# A nanobody against a Mesorhizobium DUF982 protein

The target was a small DUF982 domain-containing protein from Mesorhizobium. Its binding site combined one face of a helix with neighbouring loops.

Target sequence: MSQKHRDLDYLIQHYIECRRGKPWPLSVSAAVVAIRTVFRGCLASDYELATLIARAAVSRGQIVDFDLNEPAQAA

Starting nanobody sequence: QVQLVESGGGSVQAGGSLRLSCAASGSTLSSYAMAWFRQAPGKGREGVAVIGSSTKYRDAVKGRFTISQDNAKNTLYLQMNSLKPEDTAMYYCAALPKVYYGGGFPPPKLFDYWGQGTQVTVSS

Backbone model:
């Protein structure tokens, strides 16, 4: 695993932890914006990043609002 | 934990109808957001319908397909009406815990549990 992937994973986990105890669902669109503000070199699409964030949040028992549109259909 | 088995696929003429079933065992469907995905040859797997905290459909099937579940039978359904040749695909049942839906359909990578698929073929 590259240092870049470890840094991104850390930021995602930190973001999710900072929301601990909040009663409303985690907005993936807001989370993507927040992560990109700190992790400026991320090449993943918004949808890919939102998927990583949603997966991490669900594994910690948080409820997620998947409020991004799927990109255009490609094989 | 949950095992999913699809059935009800087959061949039908354009304009026809089919009802897909997804029998669940090992856990209750009410514990999950349940979805139907489809995959046409040479294409990626795409979401068709999801039922959970709310119900969402892919625009291309809206008004023609209906997702539902029968908790007593622990079975998920997809009623497909006014079928078109472009609906031809392998259809999969999938399960995901704890998601609300906003503007988007949850991606396949979020779903932990999948059935084996059932083929739907729509001829013109």
């Amino acid at each position: 695993m590259s240092q870049k992937h470890r840094d991104l994973d850390y930021l995602i986990q930190h973001y999710i932890e900072c929301r601990r105890g909040k009663p409303w669902p985690l907005s993936v669109s807001a989370a993507v914006v927040a992560i990109r503000t700190v992790f400026r070199g991320c090449l993943a699409s918004d949808y890919e990043l939102a998927t990583l964030i949603a997966r991490a949040a669900v594994s910690r028992g948080q409820i997620v609002d998947f409020d991004l549109n799927e990109p255009a259909q490609a094989a | 934990q949950v095992q999913l088995v699809e059935s009800g696929g087959g061949s039908v003429q354009a304009g026809g109808s089919l009802r897909l079933s997804c029998a669940a065992s090992g856990s209750t469907l009410s514990s999950y957001a349940m979805a139907w995905f489809r995959q046409a040859p040479g294409k990626g797997r795409e979401g068709v319908a999801v039922i959970g905290s709310s119900t969402k459909y892919r625009d291309a099937v809206k008004g023609r397909f209906t997702i539902s579940q029968d908790n007593a039978k622990n079975t998920l359904y997809l009623q497909m009406n006014s079928l078109k040749p472009e609906d031809t695909a392998m259809y999969y049942c999938a399960a995901l815990p704890k998601v609300y839906y906003g503007g988007g359909f949850p991606p396949p990578k979020l779903f932990d549990y999948w059935g084996q698929g059932t083929q739907v073929t729509v001829s013109s």

All structures and outcomes were computed, not measured, with each effect judged from a predicted interface. Numbering is sequential along each chain and follows no antibody scheme.

The target's helix presented Y47, T51, A54, R55 and V58, while its loops supplied P25 and the stretch from G61 onward. In the starting nanobody, the CDR3 residues Y100, G102 and G104 formed backbone hydrogen bonds with that stretch, and P97, P107 and L110 lay against the helix. Salt bridges joined binder R58 to target E70 and binder D112 to target R55. Each mutant was made from, and compared with, the best design so far, called the incumbent.

## G102D, P107I and L110M

This triple CDR3 mutant ranked lower than the starting design. G102 had hydrogen-bonded to target D65 and F66, while P107 and L110 had covered F66 and the helix. The mutant could not be placed reliably. An aspartate near target D65 might have been repelled, but no mutation could be singled out.

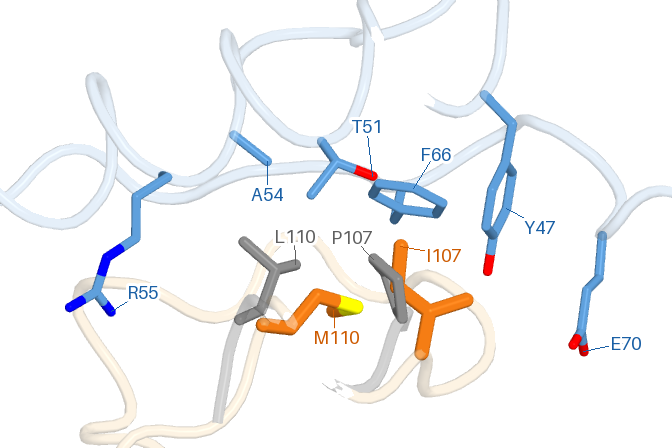
L110M and P107I are overlaid on the earlier pose, with old side chains gray, new ones orange and target residues, including Y47, T51 and F66, blue. In every panel, a dashed line is a polar contact in that particular model; only those that persist from model to model count as bonds in the text.

## R58K

R58K, in CDR2, left the ranking essentially unchanged and was not kept. Arginine had formed a salt bridge with target E70, whereas lysine found no lasting partner. That bridge apparently contributed little in this design.

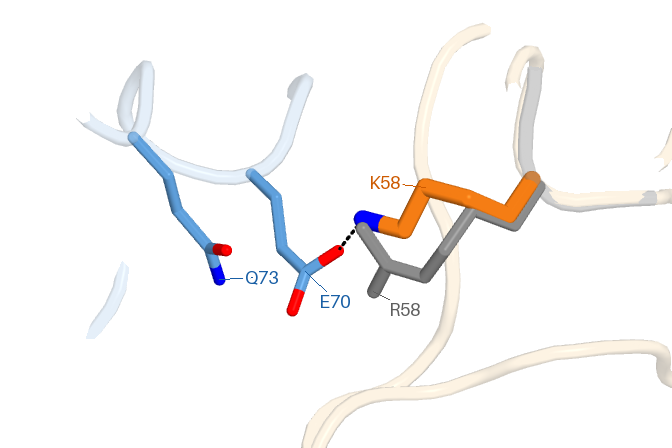
R58K is shown with target E70 and Q73.

## Y100L, G102S and P107D

Together, these CDR3 mutations gave a poorer predicted binder. Y100 had touched target P25, I63 and D65, G102 had bonded to the loop, and P107 had rested on target Y47, T51 and F66. No dependable pose emerged. Burying aspartate against aromatic rings could have been costly, although its effect was not isolated.

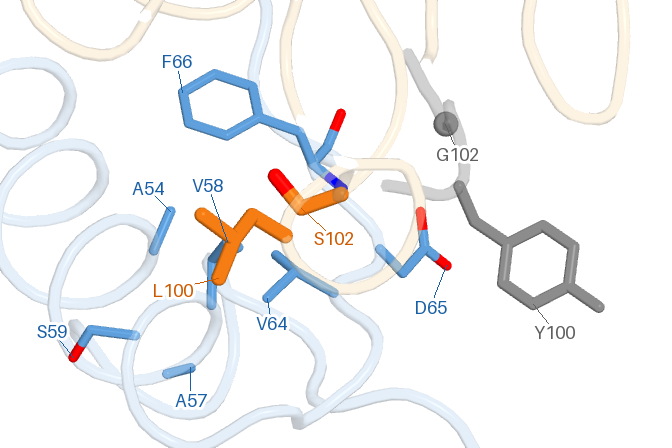
Y100L and G102S are overlaid on the earlier pose near target V58, V64, D65 and F66.

## G104A

The CDR3 mutant G104A ranked lower. Glycine had made backbone hydrogen bonds with target F66 and L68, and with alanine the binding geometry became uncertain. The loop may have lacked room for a methyl group, or needed backbone angles that glycine adopts more easily.

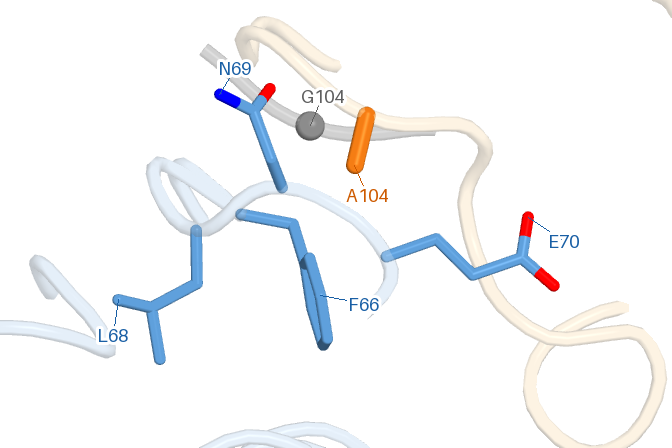
G104A appears beside target F66, L68, N69 and E70.

## Y100K

Y100K produced a better predicted binder and became the incumbent. The pose shifted: lysine lay against target V58 in place of tyrosine's partners P25, I63 and D65, keeping the backbone bond to V64 but not to F66. Binder G47 gained a hydrogen bond to target E70, and G102 exchanged its bond to target D65 for one to V64.

There were also apparent costs. Binder E46 approached the like-charged target E70, L110 left target F66, and D112 lost its salt bridge. The gain may therefore have reflected the whole rearrangement more than any one contact.

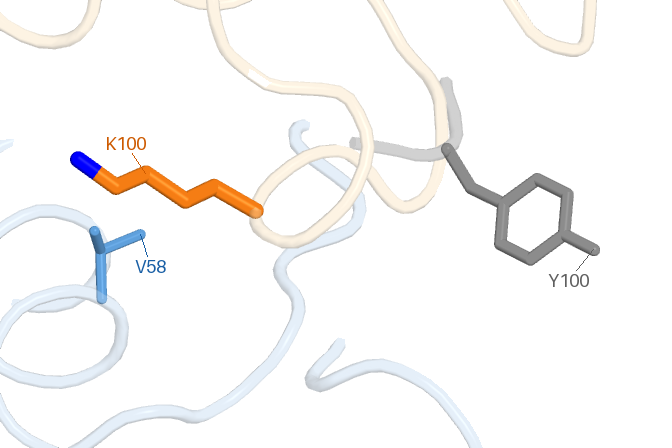
Y100K is shown near target V58, with the old binder laid onto the new pose.

## L110V

With L110V, in CDR3, the design ranked higher, and the mutation was carried forward. Leucine had touched target A54 and R55; valine kept both and added V58 and F66. Binder L96 and Y101 also closed onto F66. A shorter hydrophobic side chain probably let the surfaces settle together.

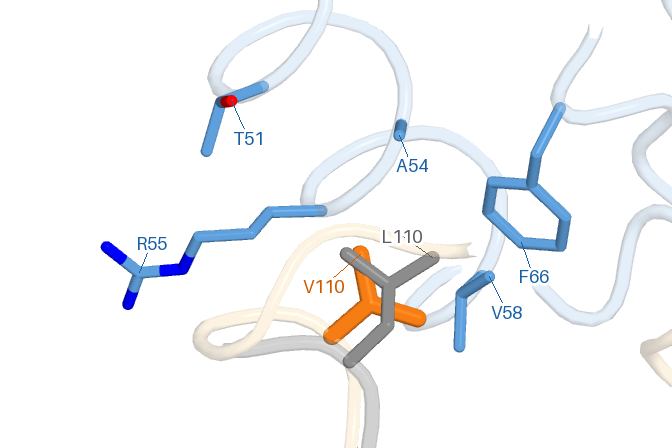
L110V is shown among target T51, A54, R55, V58 and F66.

## G103K

G103K made a much poorer predicted binder. This CDR3 glycine had been hydrogen-bonded to the backbone of target F66, and the lysine mutant had no well-defined placement. A long side chain plausibly interfered with the close approach of the two backbones.

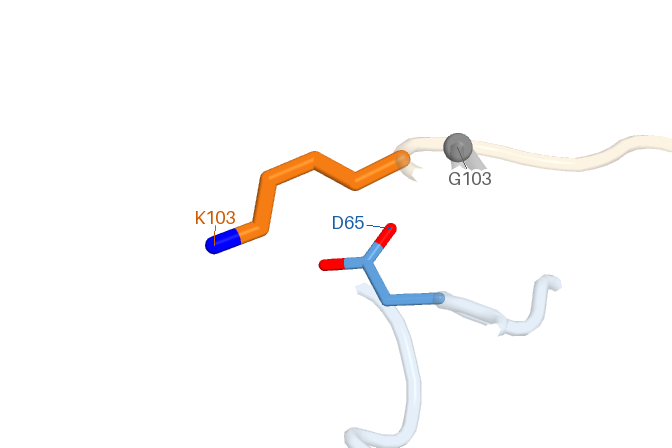
G103K appears next to target D65.

## P106I

The CDR3 mutation P106I lowered the ranking. Isoleucine touched target F66 as proline had, but framework residues E46 and G47 lost their contacts with target Q73 and E70. Proline's ring may have held CDR3 in a shape that positioned the rest of the nanobody.

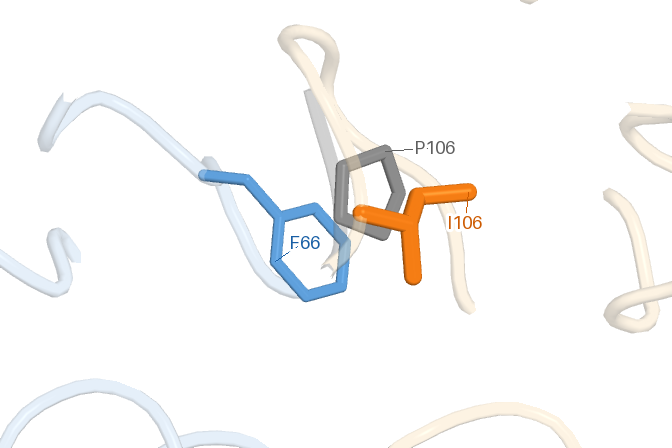
P106I is shown against target F66.

## G102L

G102L ranked far lower. Leucine preserved the backbone bond to target V64 and added contacts with P25 and D65. Elsewhere, binder K109 gained a hydrogen bond to target R55, and binder E46 left target Q73. These contacts did not explain so large a drop, though strain from replacing glycine was possible.

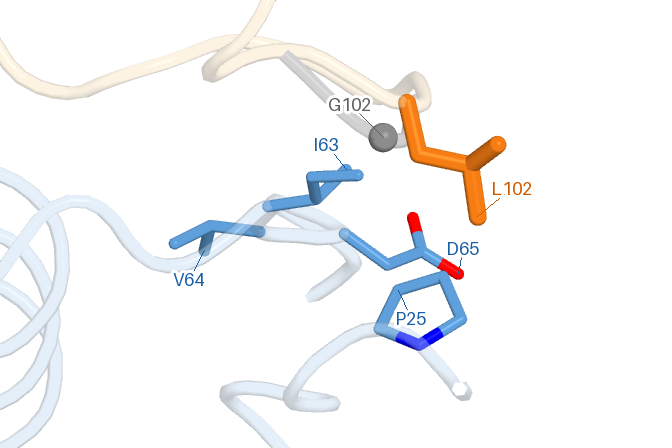
G102L is drawn with target P25, I63, V64 and D65.

## K109R

The CDR3 mutant K109R ranked about level with the incumbent, which stayed in place. Lysine had lain against target T51 and the similarly charged R55; arginine touched only T51. Any relief from repulsion may have been offset by lost packing.

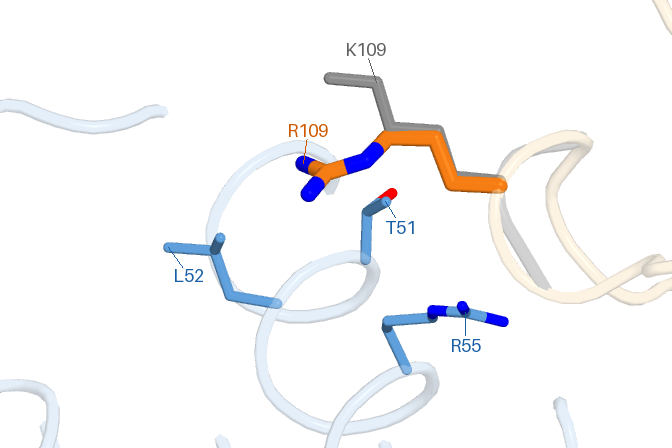
K109R appears with target T51, L52 and R55.

## K100I, K109G and V110L

This combination was a far poorer predicted binder. Isoleucine retained the contacts of K100, while G109 gave up side-chain packing on the helix for a backbone bond to target R55. L110 touched target T51 instead of V58, and binder G47 lost its bond to target E70. Undoing L110V probably contributed, but the three effects could not be separated.

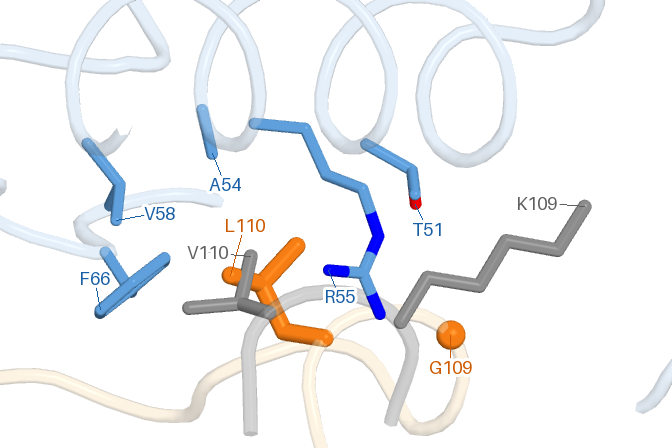
V110L and K109G are shown with target T51, A54, R55, V58 and F66.

## K100Y, G103K and K109L

These three mutations sent the design far lower in the ranking. The original residues had engaged target V58, V64, F66, T51 and R55, but the mutant's pose was too uncertain to assign contacts. G103K was the likeliest cause, having behaved similarly alone.

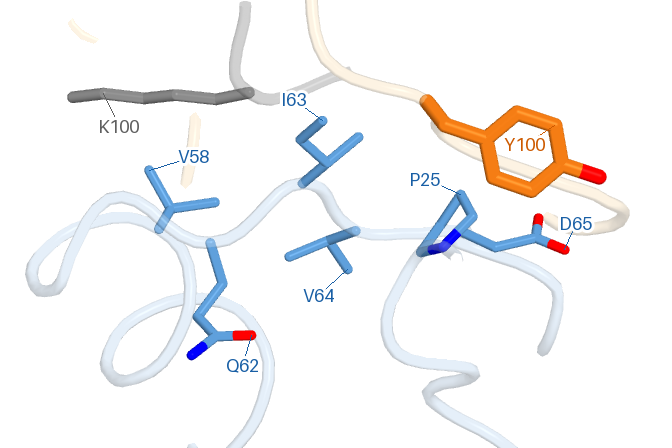
K100Y is overlaid on the earlier pose near target P25, V58, I63 and D65.

## K100Y, P108K and K109L

This CDR3 mutant ranked far higher and became the incumbent. Y100 kept lysine's contacts with target V58 and V64 and also reached G61. P108 had only grazed target Y47, and K108 had no persistent partner. L109 stayed on target T51 while removing a positive charge beside R55, and binder E46 no longer sat close to target E70.

Broader packing and less repulsion were plausible reasons, although no mutation was tested separately here. The restored tyrosine packed against different residues from those at the start, suggesting that its value depended on the pose.

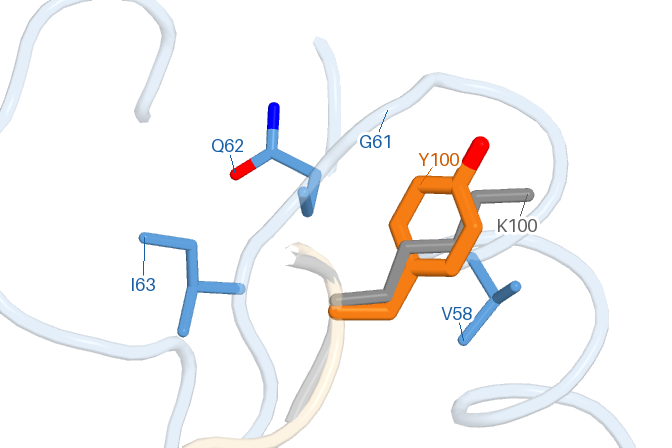
K100Y is shown with target V58, G61, Q62 and I63.

## Y100D

Y100D gave a much poorer predicted binder. Aspartate kept the contact with target V58 and the backbone bond to V64, but lost G61. Tyrosine and lysine both offer substantial nonpolar surface, whereas a short carboxylate probably suited the neighbourhood of V58 poorly.

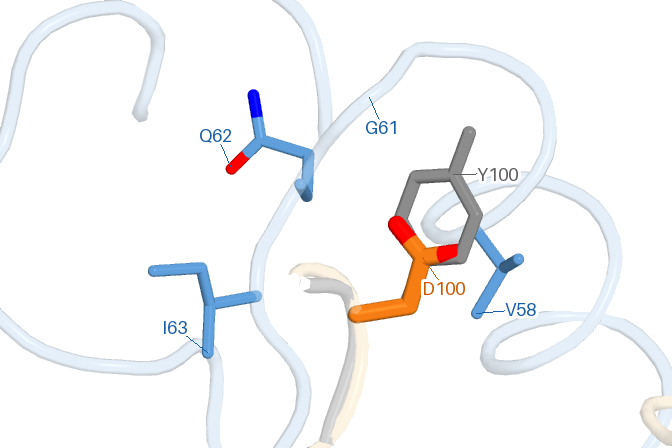
Y100D appears beside target V58, G61, Q62 and I63.

## Y100L, Y101F and P107L

The mutant with these three CDR3 changes ranked far lower. L100 lost target V58, F101 stayed on target F66, and L107 traded F66 for target A50. Binder G44 and E46 also let go of target Q73. Hydrophobic character alone seemed insufficient to preserve the fit, though the responsible mutation remained unknown.

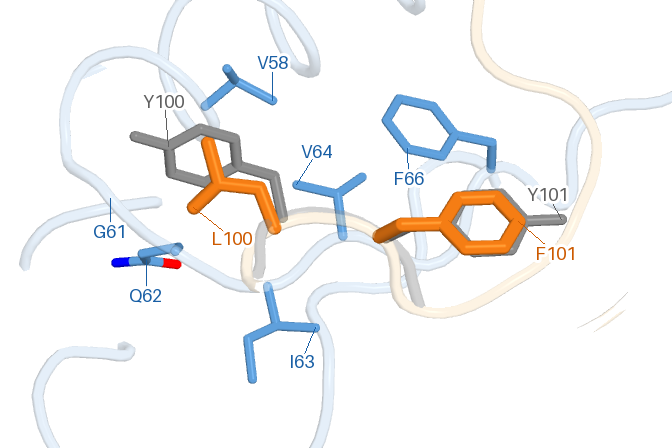
Y100L and Y101F are drawn with target V58, G61, V64 and F66.

## R58N, Y101P and P107L

A far poorer predicted binder resulted from this trio. R58 had paired with target E70, and Y101 and P107 had both touched target F66. No trustworthy pose was obtained. Proline at 101 could have distorted the hydrogen-bonded stretch of CDR3, but the other mutations may also have mattered.

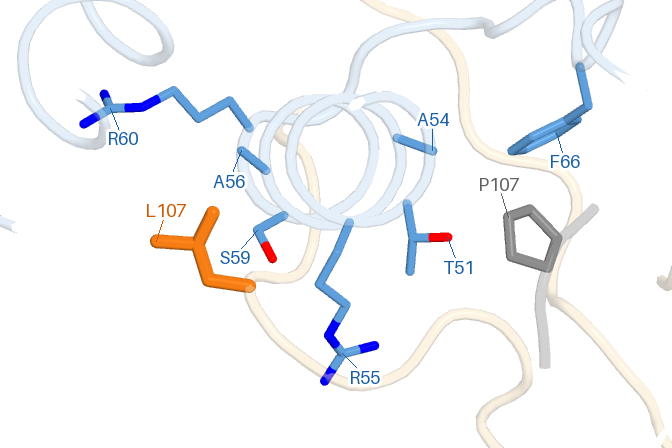
P107L is overlaid on the earlier pose with target T51, A54, R55 and F66.

## V110Y

V110Y ranked much lower. Tyrosine retained valine's contacts with target A54 and F66, leaned on R55 and hydrogen-bonded to the backbone of T51 and R55. However, binder G44, E46 and G47 lost contacts with target Q73 and E70. The bulky ring may have gained local interactions at the expense of the overall fit.

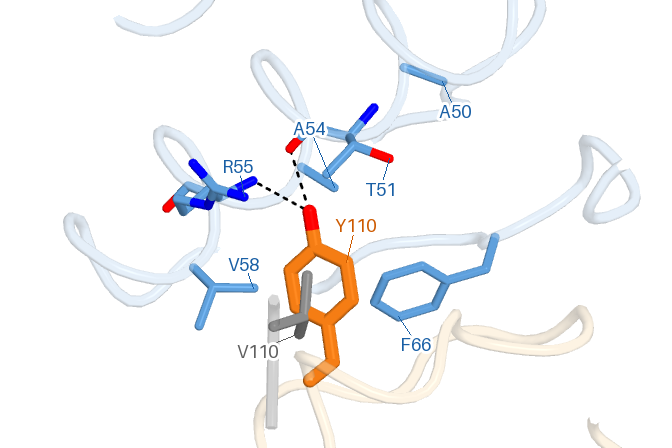
V110Y is shown among target T51, A54, R55, V58 and F66.

## Y100F, G102R and F105L

This CDR3 combination was a much poorer predicted binder. F100 reproduced tyrosine's contacts, and R102 added target P25 and D65. L105 lost the backbone bond to target F66, and binder G47 lost its bond to target E70, although V110 gained target V58. The resemblance to G102L cast suspicion on G102R without clearing the others.

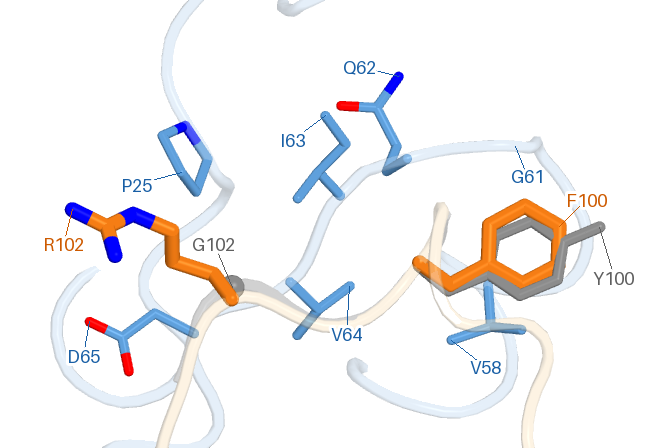
Y100F and G102R appear with target P25, V58, G61, V64 and D65.

## The resulting design and the target's preferences

The best design carried P108K, K109L and L110V, with position 100 returned to tyrosine. It ranked far higher than the start, and its interface was predicted with confidence.

Final sequence: QVQLVESGGGSVQAGGSLRLSCAASGSTLSSYAMAWFRQAPGKGREGVAVIGSSTKYRDAVKGRFTISQDNAKNTLYLQMNSLKPEDTAMYYCAALPKVYYGGGFPPKLVFDYWGQGTQVTVSS

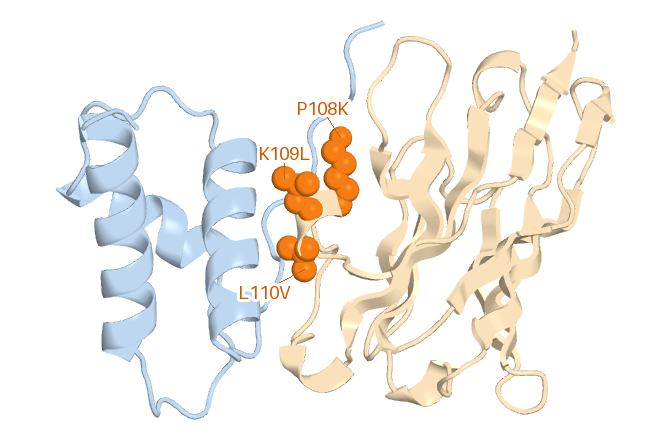
The whole complex is shown with the target pale blue, the binder pale orange and the side chains at P108K, K109L and L110V as orange spheres.

The predictions favored a CDR3 that paired its backbone with the target loop, through Y100 and G102 to target V64, and through G103 and F105 to target F66. Binder L96, Y101, P106, P107 and V110 gathered around F66. At the margins, framework residues K43, G44, E46 and G47 held the target's tail, while binder R58 and D112 formed salt bridges with target E70 and R55.

The favored side chains were compact valine at 110, proline at 106, and tyrosine or lysine at 100, depending on context. Leucine at 109 and lysine at 108 were supported only as part of a combination, and proline at 107 was replaced only in combinations, all of which ranked lower. The changes to avoid, according to the predictions, were aspartate at 100, bulk at 110 and side chains on glycines 102 to 104, even where they added contacts.